The target is quinol monooxygenase YgiN.

Target sequence (residues cited without a prefix): MIVYLTAVVKSKPGKSELLKSLLFELVSHSIKENACLQYELHQSSDDENVFIFHEEWASTEGLALHNSQPHLKAFVEKSAGILDGGFNIYKTNKIS

Starting antibody Fv (heavy chain H:, light chain L:, each numbered sequentially): VH: QVQLVQSGAEVKKPGASVKVSCKAFGYTSTTYHIHWVRQAPGQGLEWVGWIFFLLGTTNYAQKFQGRVTMTRDTSISTAYMELSRLRSDDTAVYYCARKVLRIGGELNRVYWGQGTMVTVSS VL: DIQMTQSPSSVSASVGDRVTIACRASQSVSISLNWYQQRPGKAPQLLIYAASNLQSGVPSRFSGSGSGTDFTLTINSLQPEDFATYYCQQNYGDVYTFGGGTKLEIK

Here is the predicted structure of the unmutated complex.
């Protein structure tokens, strides 16, 4: 069963370029994962500090593996000082 | 539809270098990896490495560390693999390959180039 | 690098038979395991990704199972077009590895 996920992350003011570079590294590692079916990164046109992922994973097991990966752990560690708040993660069903 | 077109066959002497190209046509974002996989005559598949097109970052199989260099030119959607200090057991067909996460209504495809024969002989 | 061992290296079978091919990793790759089919003179084609998911257009007679270190590809009711070489391939982390291949031949 495909898992649909939207994740929102925001940088502190003045940190958007640094966050973006860390997010590009996360994209590189994530799209190589077998279970990754979609992994799009968008930056808000209204607030350069806001970034949104639209993700699709082949299974709950695949998403769980992703969440346990060293590259995700590394991203969390590297970004800790530049985020405004935490990650807002929405597991969703496709209704259209 | 994504298409990968590779450069033509090469004949090289031991000790030389070869540079194979892989040009992407169709869907042209830079957020993808190009993988290089080789196959010696009558043998199995062997992964050589990948390059992440957006950043130009690379990773290589341990066997090829120090002999392979992968590069890309984003302006012409082309990846390159250069293998140096060639020896006879480097004789193989070299493929480039790309995973496309979504294409139209289809999920997750792997596209392969046509392959480039590299022959190393004295 | 993670070593992938396939068995058997070859198998002879008849149309209609059920065939299983095994793949073992030298350390856990969780579900990061793909299966490829390669016909003579052709580039490989993805059959199964993330251990058990059929690629679009792959017949349901193909199935994959396993996690961790032990994986199986099963082909139920072989068809003439299934005679090819099959490879497992792991992509846990940044370094990929193929198994040695299993050649499926008509008896």
């Amino acid at each position: 069963m495909i898992v649909y996920l939207t994740a929102v992350v925001k940088s502190k003011p003045g940190k958007s370029e640094l966050l973006k570079s860390l997010l590009f590294e996360l994209v590189s590692h994530s799209i190589k994962e077998n279970a990754c079916l979609q992994y799009e990164l968008h930056q808000s046109s209204d607030d350069e500090n806001v970034f949104i992922f639209h993700e699709e994973w082949a299974s709950t097991e695949g998403l769980a593996l992703h969440n346990s990966q060293p590259h995700l752990k590394a991203f969390v560690e590297k970004s800790a000082g530049i985020l405004d708040g935490g990650f807002n993660i929405y597991k969703t069903n496709k209704i259209s | 539809q994504v298409q990968l077109v590779q450069s033509g066959a090469e004949v090289k002497k031991p000790g030389a270098s070869v540079k194979v190209s892989c040009k992407a046509f169709g869907y042209t974002s830079t957020t993808y990896h190009i993988h290089w996989v080789r196959q010696a005559p009558g043998q199995g598949l062997e992964w050589v490495g990948w390059i992440f097109f957006l950043l130009g970052t690379t990773n290589y199989a341990q066997k090829f560390q120090g002999r392979v260099t992968m590069t890309r030119d984003t302006s012409i959607s082309t990846a390159y693999m250069e293998l140096s200090r060639l020896r006879s057991d480097d004789t193989a067909v070299y493929y480039c390959a790309r995973k496309v996460l979504r294409i139209g209504g289809e999920l997750n495809r792997v596209y392969w180039g046509q392959g480039t024969m590299v022959t190393v002989s004295s | 690098d993670i070593q992938m061992t396939q068995s058997p290296s070859s198998v002879s079978a008849s149309v209609g038979d059920r065939v299983t091919i095994a793949c073992r990793a030298s350390q856990s790759v969780s579900i990061s395991l793909n299966w490829y089919q390669q016909r003579p003179g052709k580039a490989p084609q993805l059959l199964i990704y993330a251990a058990s998911n059929l690629q679009s257009g792959v017949p349901s007679r193909f199935s994959g199972s396993g996690s961790g270190t032990d994986f199986t590809l099963t082909i139920n009711s072989l068809q003439p077009e299934d005679f090819a070489t099959y490879y497992c391939q792991q992509n846990y982390g940044d370094v990929y590895t193929f198994g040695g291949g299993t050649k499926l031949e008509i008896k």

Every structure and binding effect described here is computed, and none has been measured.

## Step 1: H:F52L

Carrying H:F52L, the binder is predicted to be greatly impaired relative to the starting design, our first incumbent. H:F52, in CDR-H2, rests against S28 on a target helix. With leucine there is no reliable model of the complex, so I can't describe new contacts. My inference is that a flat ring covers this stretch of helix in a way that a smaller, branched side chain cannot.

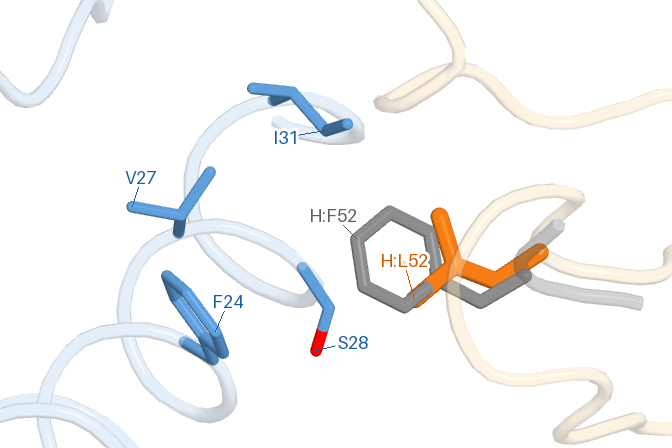
H:F52L, with the old side chain in gray, the new one in orange, and target residues F24, V27, S28 and I31 in blue. Here and below, any dashes link polar atoms that lie close in one sampled model; the text counts only contacts that most of the models share.

## Step 2: H:F52Y

H:F52Y is expected to make the binder looser than the incumbent. Tyrosine retains the ring that meets S28 and adds a hydroxyl, but the binding geometry again comes out uncertain. The penalty is smaller than with leucine, which suggests that the ring matters and that a polar tip is hard to accommodate. H:F52 stays.

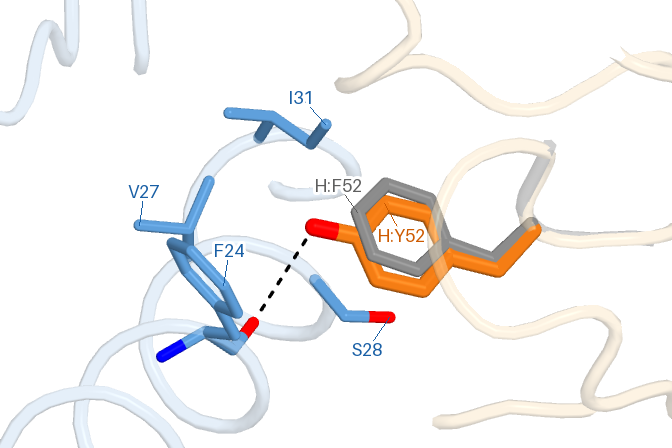
H:F52Y beside target residues F24, V27, S28 and I31.

## Step 3: L:Y92L

Here's my read on the prediction for L:Y92L: probably a gain in affinity over the incumbent. This CDR-L3 tyrosine only grazes target L65 and Q69, and leucine keeps just a faint contact with Q69. No new interaction explains the gain, though a smaller side chain may sit more easily at this edge of the interface. The edit is carried forward.

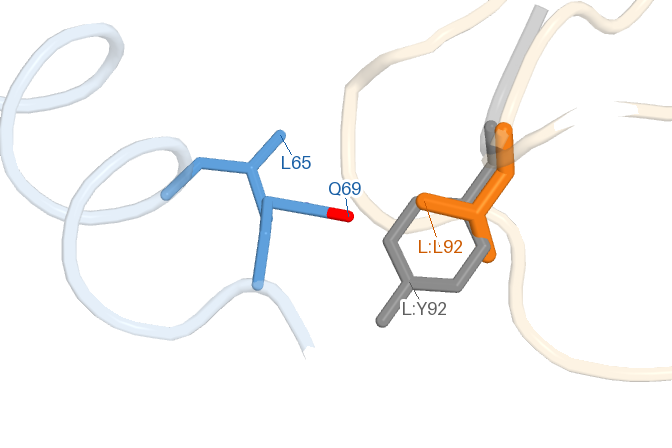
L:Y92L with target residues L65 and Q69.

## Step 4: H:L54F

Compared with the incumbent, the binder carrying H:L54F shows a loss of computed affinity. Both side chains lie against target F24 from CDR-H2. With phenylalanine, neighboring H:L55 loses its contact with E25, while H:R102 gains a hydrogen bond to Q38 and L:L92 settles against target L65. The larger ring may shift how the binder sits, at a cost those new contacts don't repay. Leucine stays.

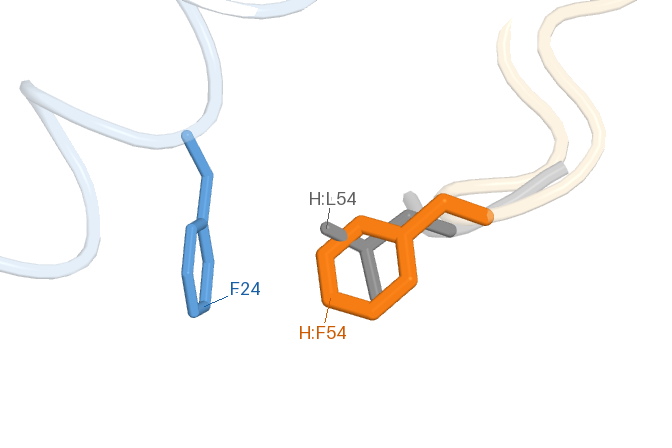
H:L54F next to target F24.

## Step 5: H:L54N

With H:L54N, modelled binding is impaired relative to the incumbent. Leucine makes a nonpolar contact with the F24 ring, whereas asparagine hardly reaches it. A polar amide is a poor replacement for hydrocarbon against a phenyl ring, so lost hydrophobic contact is the likely cause. The edit is dropped.

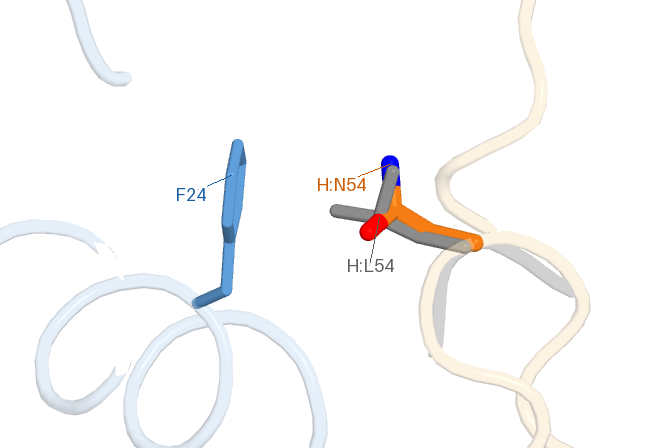
H:L54N and target F24.

## Step 6: H:N108R

H:N108R likely makes a looser binder than the incumbent, going by the prediction. H:N108, in CDR-H3, hydrogen bonds to the backbone of N34 in a target loop. Arginine keeps that bond and also leans against N34, but H:L107 loses contact with target L37, and L:N91 loses its hydrogen bond to the K32 backbone. I suspect the longer side chain displaces its neighbors. Asparagine is retained.

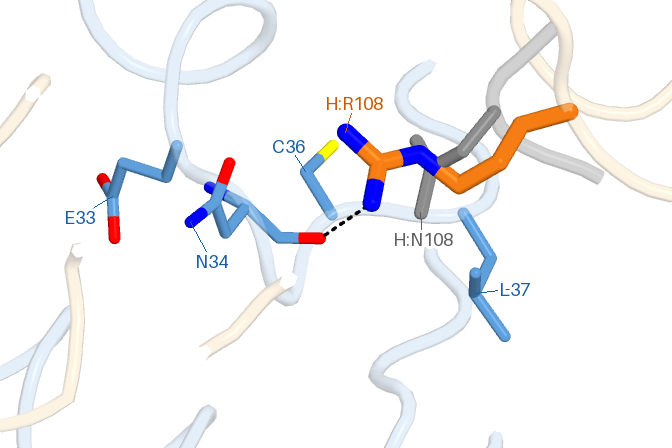
H:N108R with target residues E33, N34, C36 and L37.

## Step 7: H:G105D

My read on H:G105D is a predicted gain in affinity over the incumbent. Neither glycine nor aspartate at this CDR-H3 position makes a lasting contact with the target, so the contacts don't explain the result. Aspartate could restrict the loop's flexibility or favorably alter its charge, but both ideas are conjecture. The edit joins L:Y92L in the incumbent.

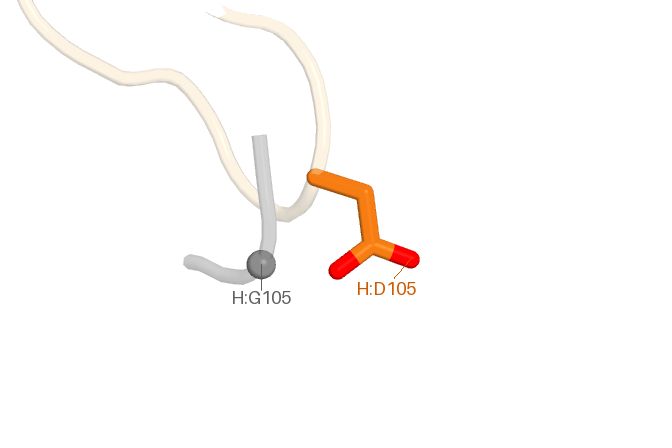
H:G105D, with no target residue close enough to be drawn.

## Step 8: H:Y32V

Against the incumbent, the binder carrying H:Y32V shows a large loss of predicted affinity. Tyrosine and valine both just brush I31 from CDR-H1, so direct contact cannot account for a change this big. The tyrosine may instead support the surrounding binder loops, a job that a short, branched valine could do poorly. H:Y32 stays.

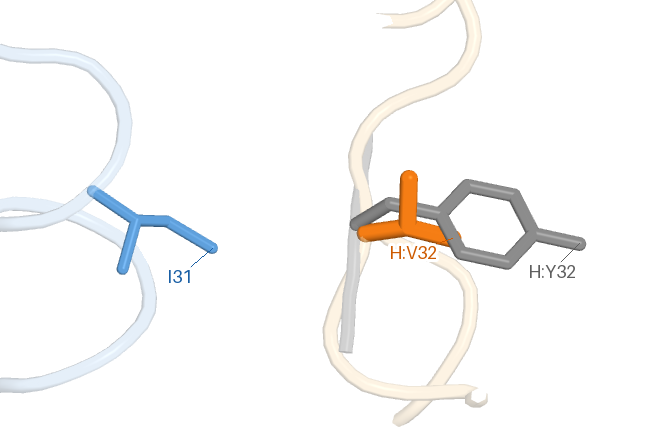
H:Y32V near target I31.

## Step 9: H:L54R

Carrying H:L54R, the binder is computed to bind less well than the incumbent. Arginine still lies against F24, as leucine does, but it brings a charge and a long, flexible chain to a nonpolar contact. With aromatic, polar and charged replacements all falling short, this spot seems to prefer a medium-sized aliphatic residue. Leucine is kept.

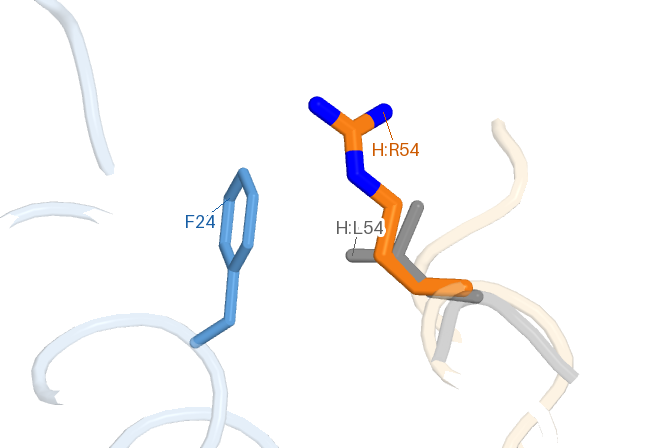
H:L54R beside target F24.

## Step 10: L:Y96R

L:Y96R is predicted to loosen binding relative to the incumbent, where this CDR-L3 tyrosine sits against K32. Arginine preserves the contact and hydrogen bonds to the K32 backbone, while H:K99 loses its own bond to that backbone. The new bond therefore looks like a trade, and placing another positive charge near target K32 and H:K99 may add repulsion. The edit is not kept.

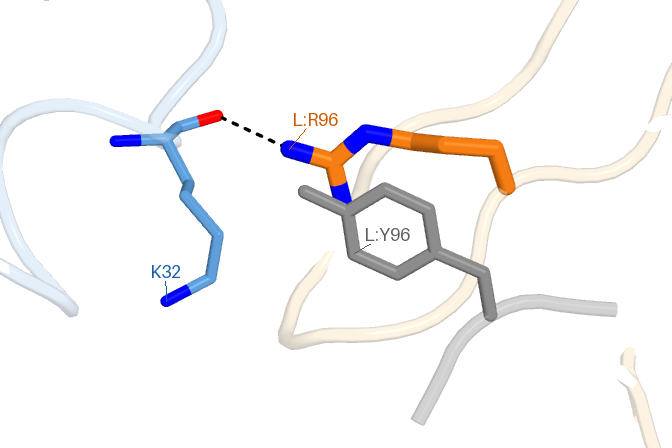
L:Y96R with target K32.

## Step 11: H:L101N

Here's how I read the prediction for H:L101N: probably higher affinity than the incumbent. Leucine at this CDR-H3 position nestles against target I31 and L37. Asparagine exchanges those contacts for hydrogen bonds to the backbone of I31 and C36.

The nearby target side chains are hydrophobic, but the main chain offers polar partners, and an amide of roughly leucine's shape appears well placed to satisfy them. The edit is carried forward with L:Y92L/H:G105D.

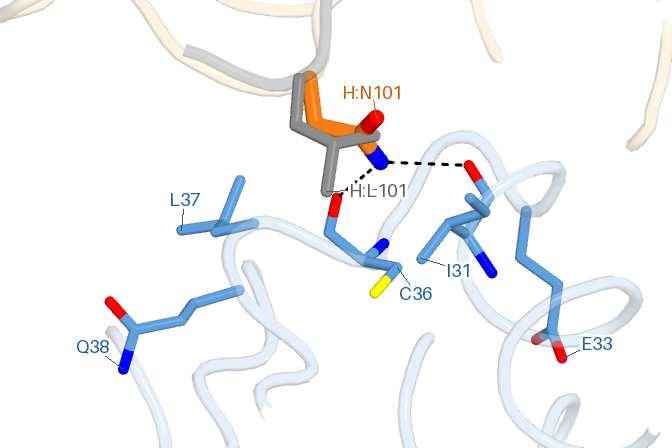
H:L101N among target residues I31, E33, C36, L37 and Q38.

## Step 12: L:S32L

In comparison to the incumbent, the binder carrying L:S32L shows a steep loss of modelled affinity. The CDR-L1 serine has no persistent target contact. Leucine reaches target L65, but over on the heavy chain H:W50 loses its contact with K32. The added bulk may act as a wedge, making one local contact while disturbing the wider fit. Serine stays.

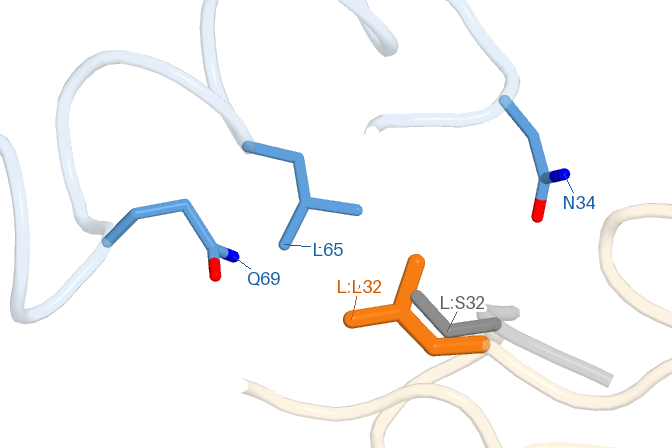
L:S32L with target residues N34, L65 and Q69.

## Step 13: H:K99I

With H:K99I, the binder is expected to be severely impaired relative to the incumbent. H:K99 reaches from CDR-H3 to hydrogen bond with the backbone of I31, K32 and E33, where the target helix gives way to a loop. Carbonyls exposed at the end of a helix are natural partners for a lysine amino group. Isoleucine is shorter, has no side-chain donor and holds no stable target contact, which probably explains the loss. Lysine is retained.

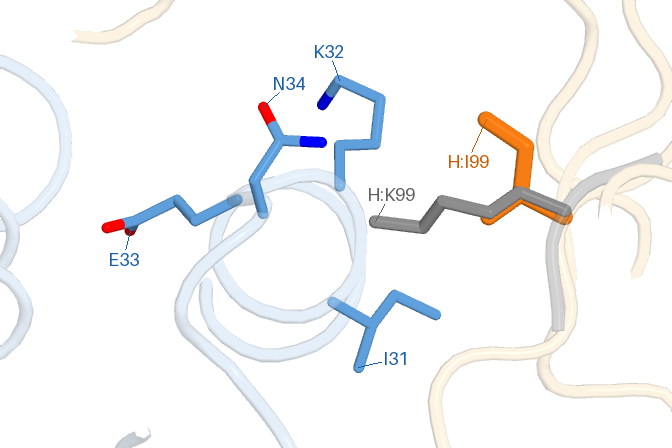
H:K99I beside target residues I31, K32, E33 and N34.

## Step 14: L:G93D

By the computation, L:G93D likely gives a looser binder than the incumbent. The CDR-L3 glycine skims K32, and aspartate forms no lasting contact with the target despite that nearby positive charge. Meanwhile H:H33 loses its hydrogen bond to the S28 backbone. Glycine may allow a loop shape or close approach that aspartate disturbs. The edit is dropped.

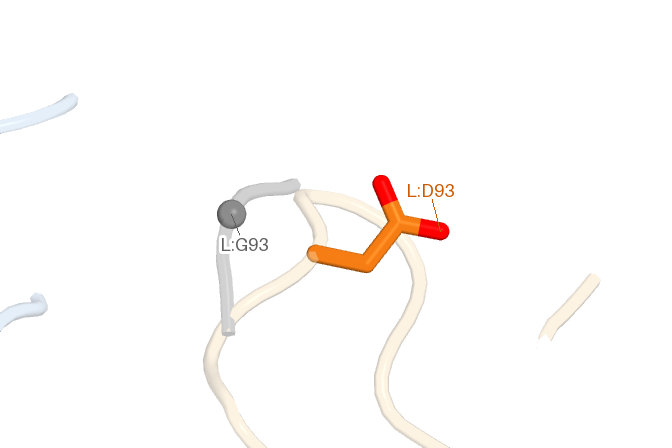
L:G93D, with no target residue near enough to appear.

## Step 15: H:W50D

My read on H:W50D is probably no real difference from the incumbent in predicted affinity. The CDR-H2 tryptophan lies against K32, and aspartate replaces that contact with a salt bridge. However, L:D94 loses its own salt bridge to K32 and gains a backbone hydrogen bond with it, while H:H33 loses its bond to the S28 backbone. The target lysine effectively changes partners, and the gains and losses seem to cancel. The incumbent stands.

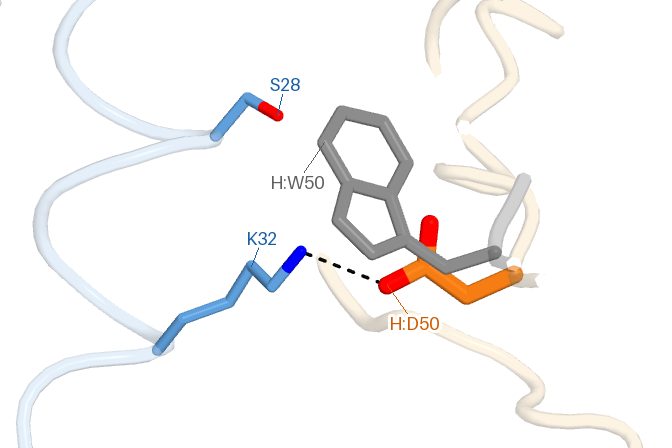
H:W50D with target residues S28 and K32.

## The final design and what the predictions favor

The best design overall carries L:Y92L/H:G105D/H:L101N. It is predicted to bind far better than the start, and its interface is modelled with confidence.

Final sequence: VH: QVQLVQSGAEVKKPGASVKVSCKAFGYTSTTYHIHWVRQAPGQGLEWVGWIFFLLGTTNYAQKFQGRVTMTRDTSISTAYMELSRLRSDDTAVYYCARKVNRIGDELNRVYWGQGTMVTVSS VL: DIQMTQSPSSVSASVGDRVTIACRASQSVSISLNWYQQRPGKAPQLLIYAASNLQSGVPSRFSGSGSGTDFTLTINSLQPEDFATYYCQQNLGDVYTFGGGTKLEIK

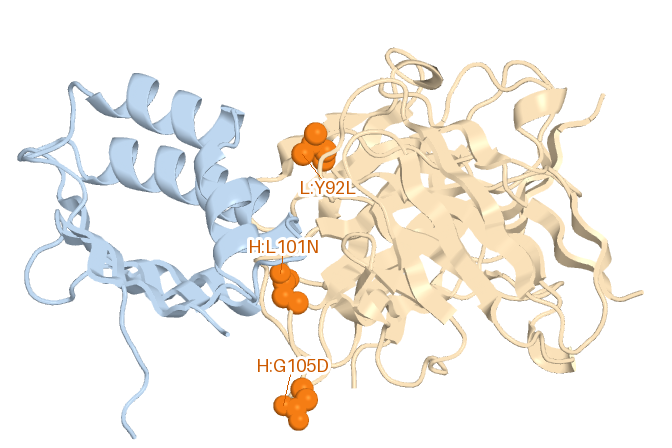
The whole final complex, with the target in pale blue, the binder in pale orange, and the side chains changed by L:Y92L/H:G105D/H:L101N as orange spheres.

At the center of the site, the predictions favor CDR-H3 side chains that hydrogen bond to the target backbone from I31 to C36. That means a long, positive donor at H:K99 and compact amides at H:N101 and H:N108.

Along the helix, they favor a phenyl ring at H:F52 against S28, an aliphatic side chain at H:L54 against F24, and an uncharged ring at L:Y96 against K32. H:W50 also meets K32, although aspartate does about as well there.

Several other contacts appear in the model but are untested by edits. H:H33 engages S28, I31 and K32, and L:D94 bonds to target H29 and K32. H:R102 forms a salt bridge with E56, H:L55 and H:L107 cover target F24 and L37 respectively, and L:Y49, L:A50 and L:N91 gather around N34.

Positions with little direct contact matter too: the predictions favor H:Y32, H:D105 and L:L92, along with the small residues L:S32 and L:G93. They argue against removing the amino group of H:K99, altering the ring at H:F52, or putting arginine at H:L54, H:N108 or L:Y96. They also disfavor extra bulk that gains a local contact at the expense of established ones elsewhere.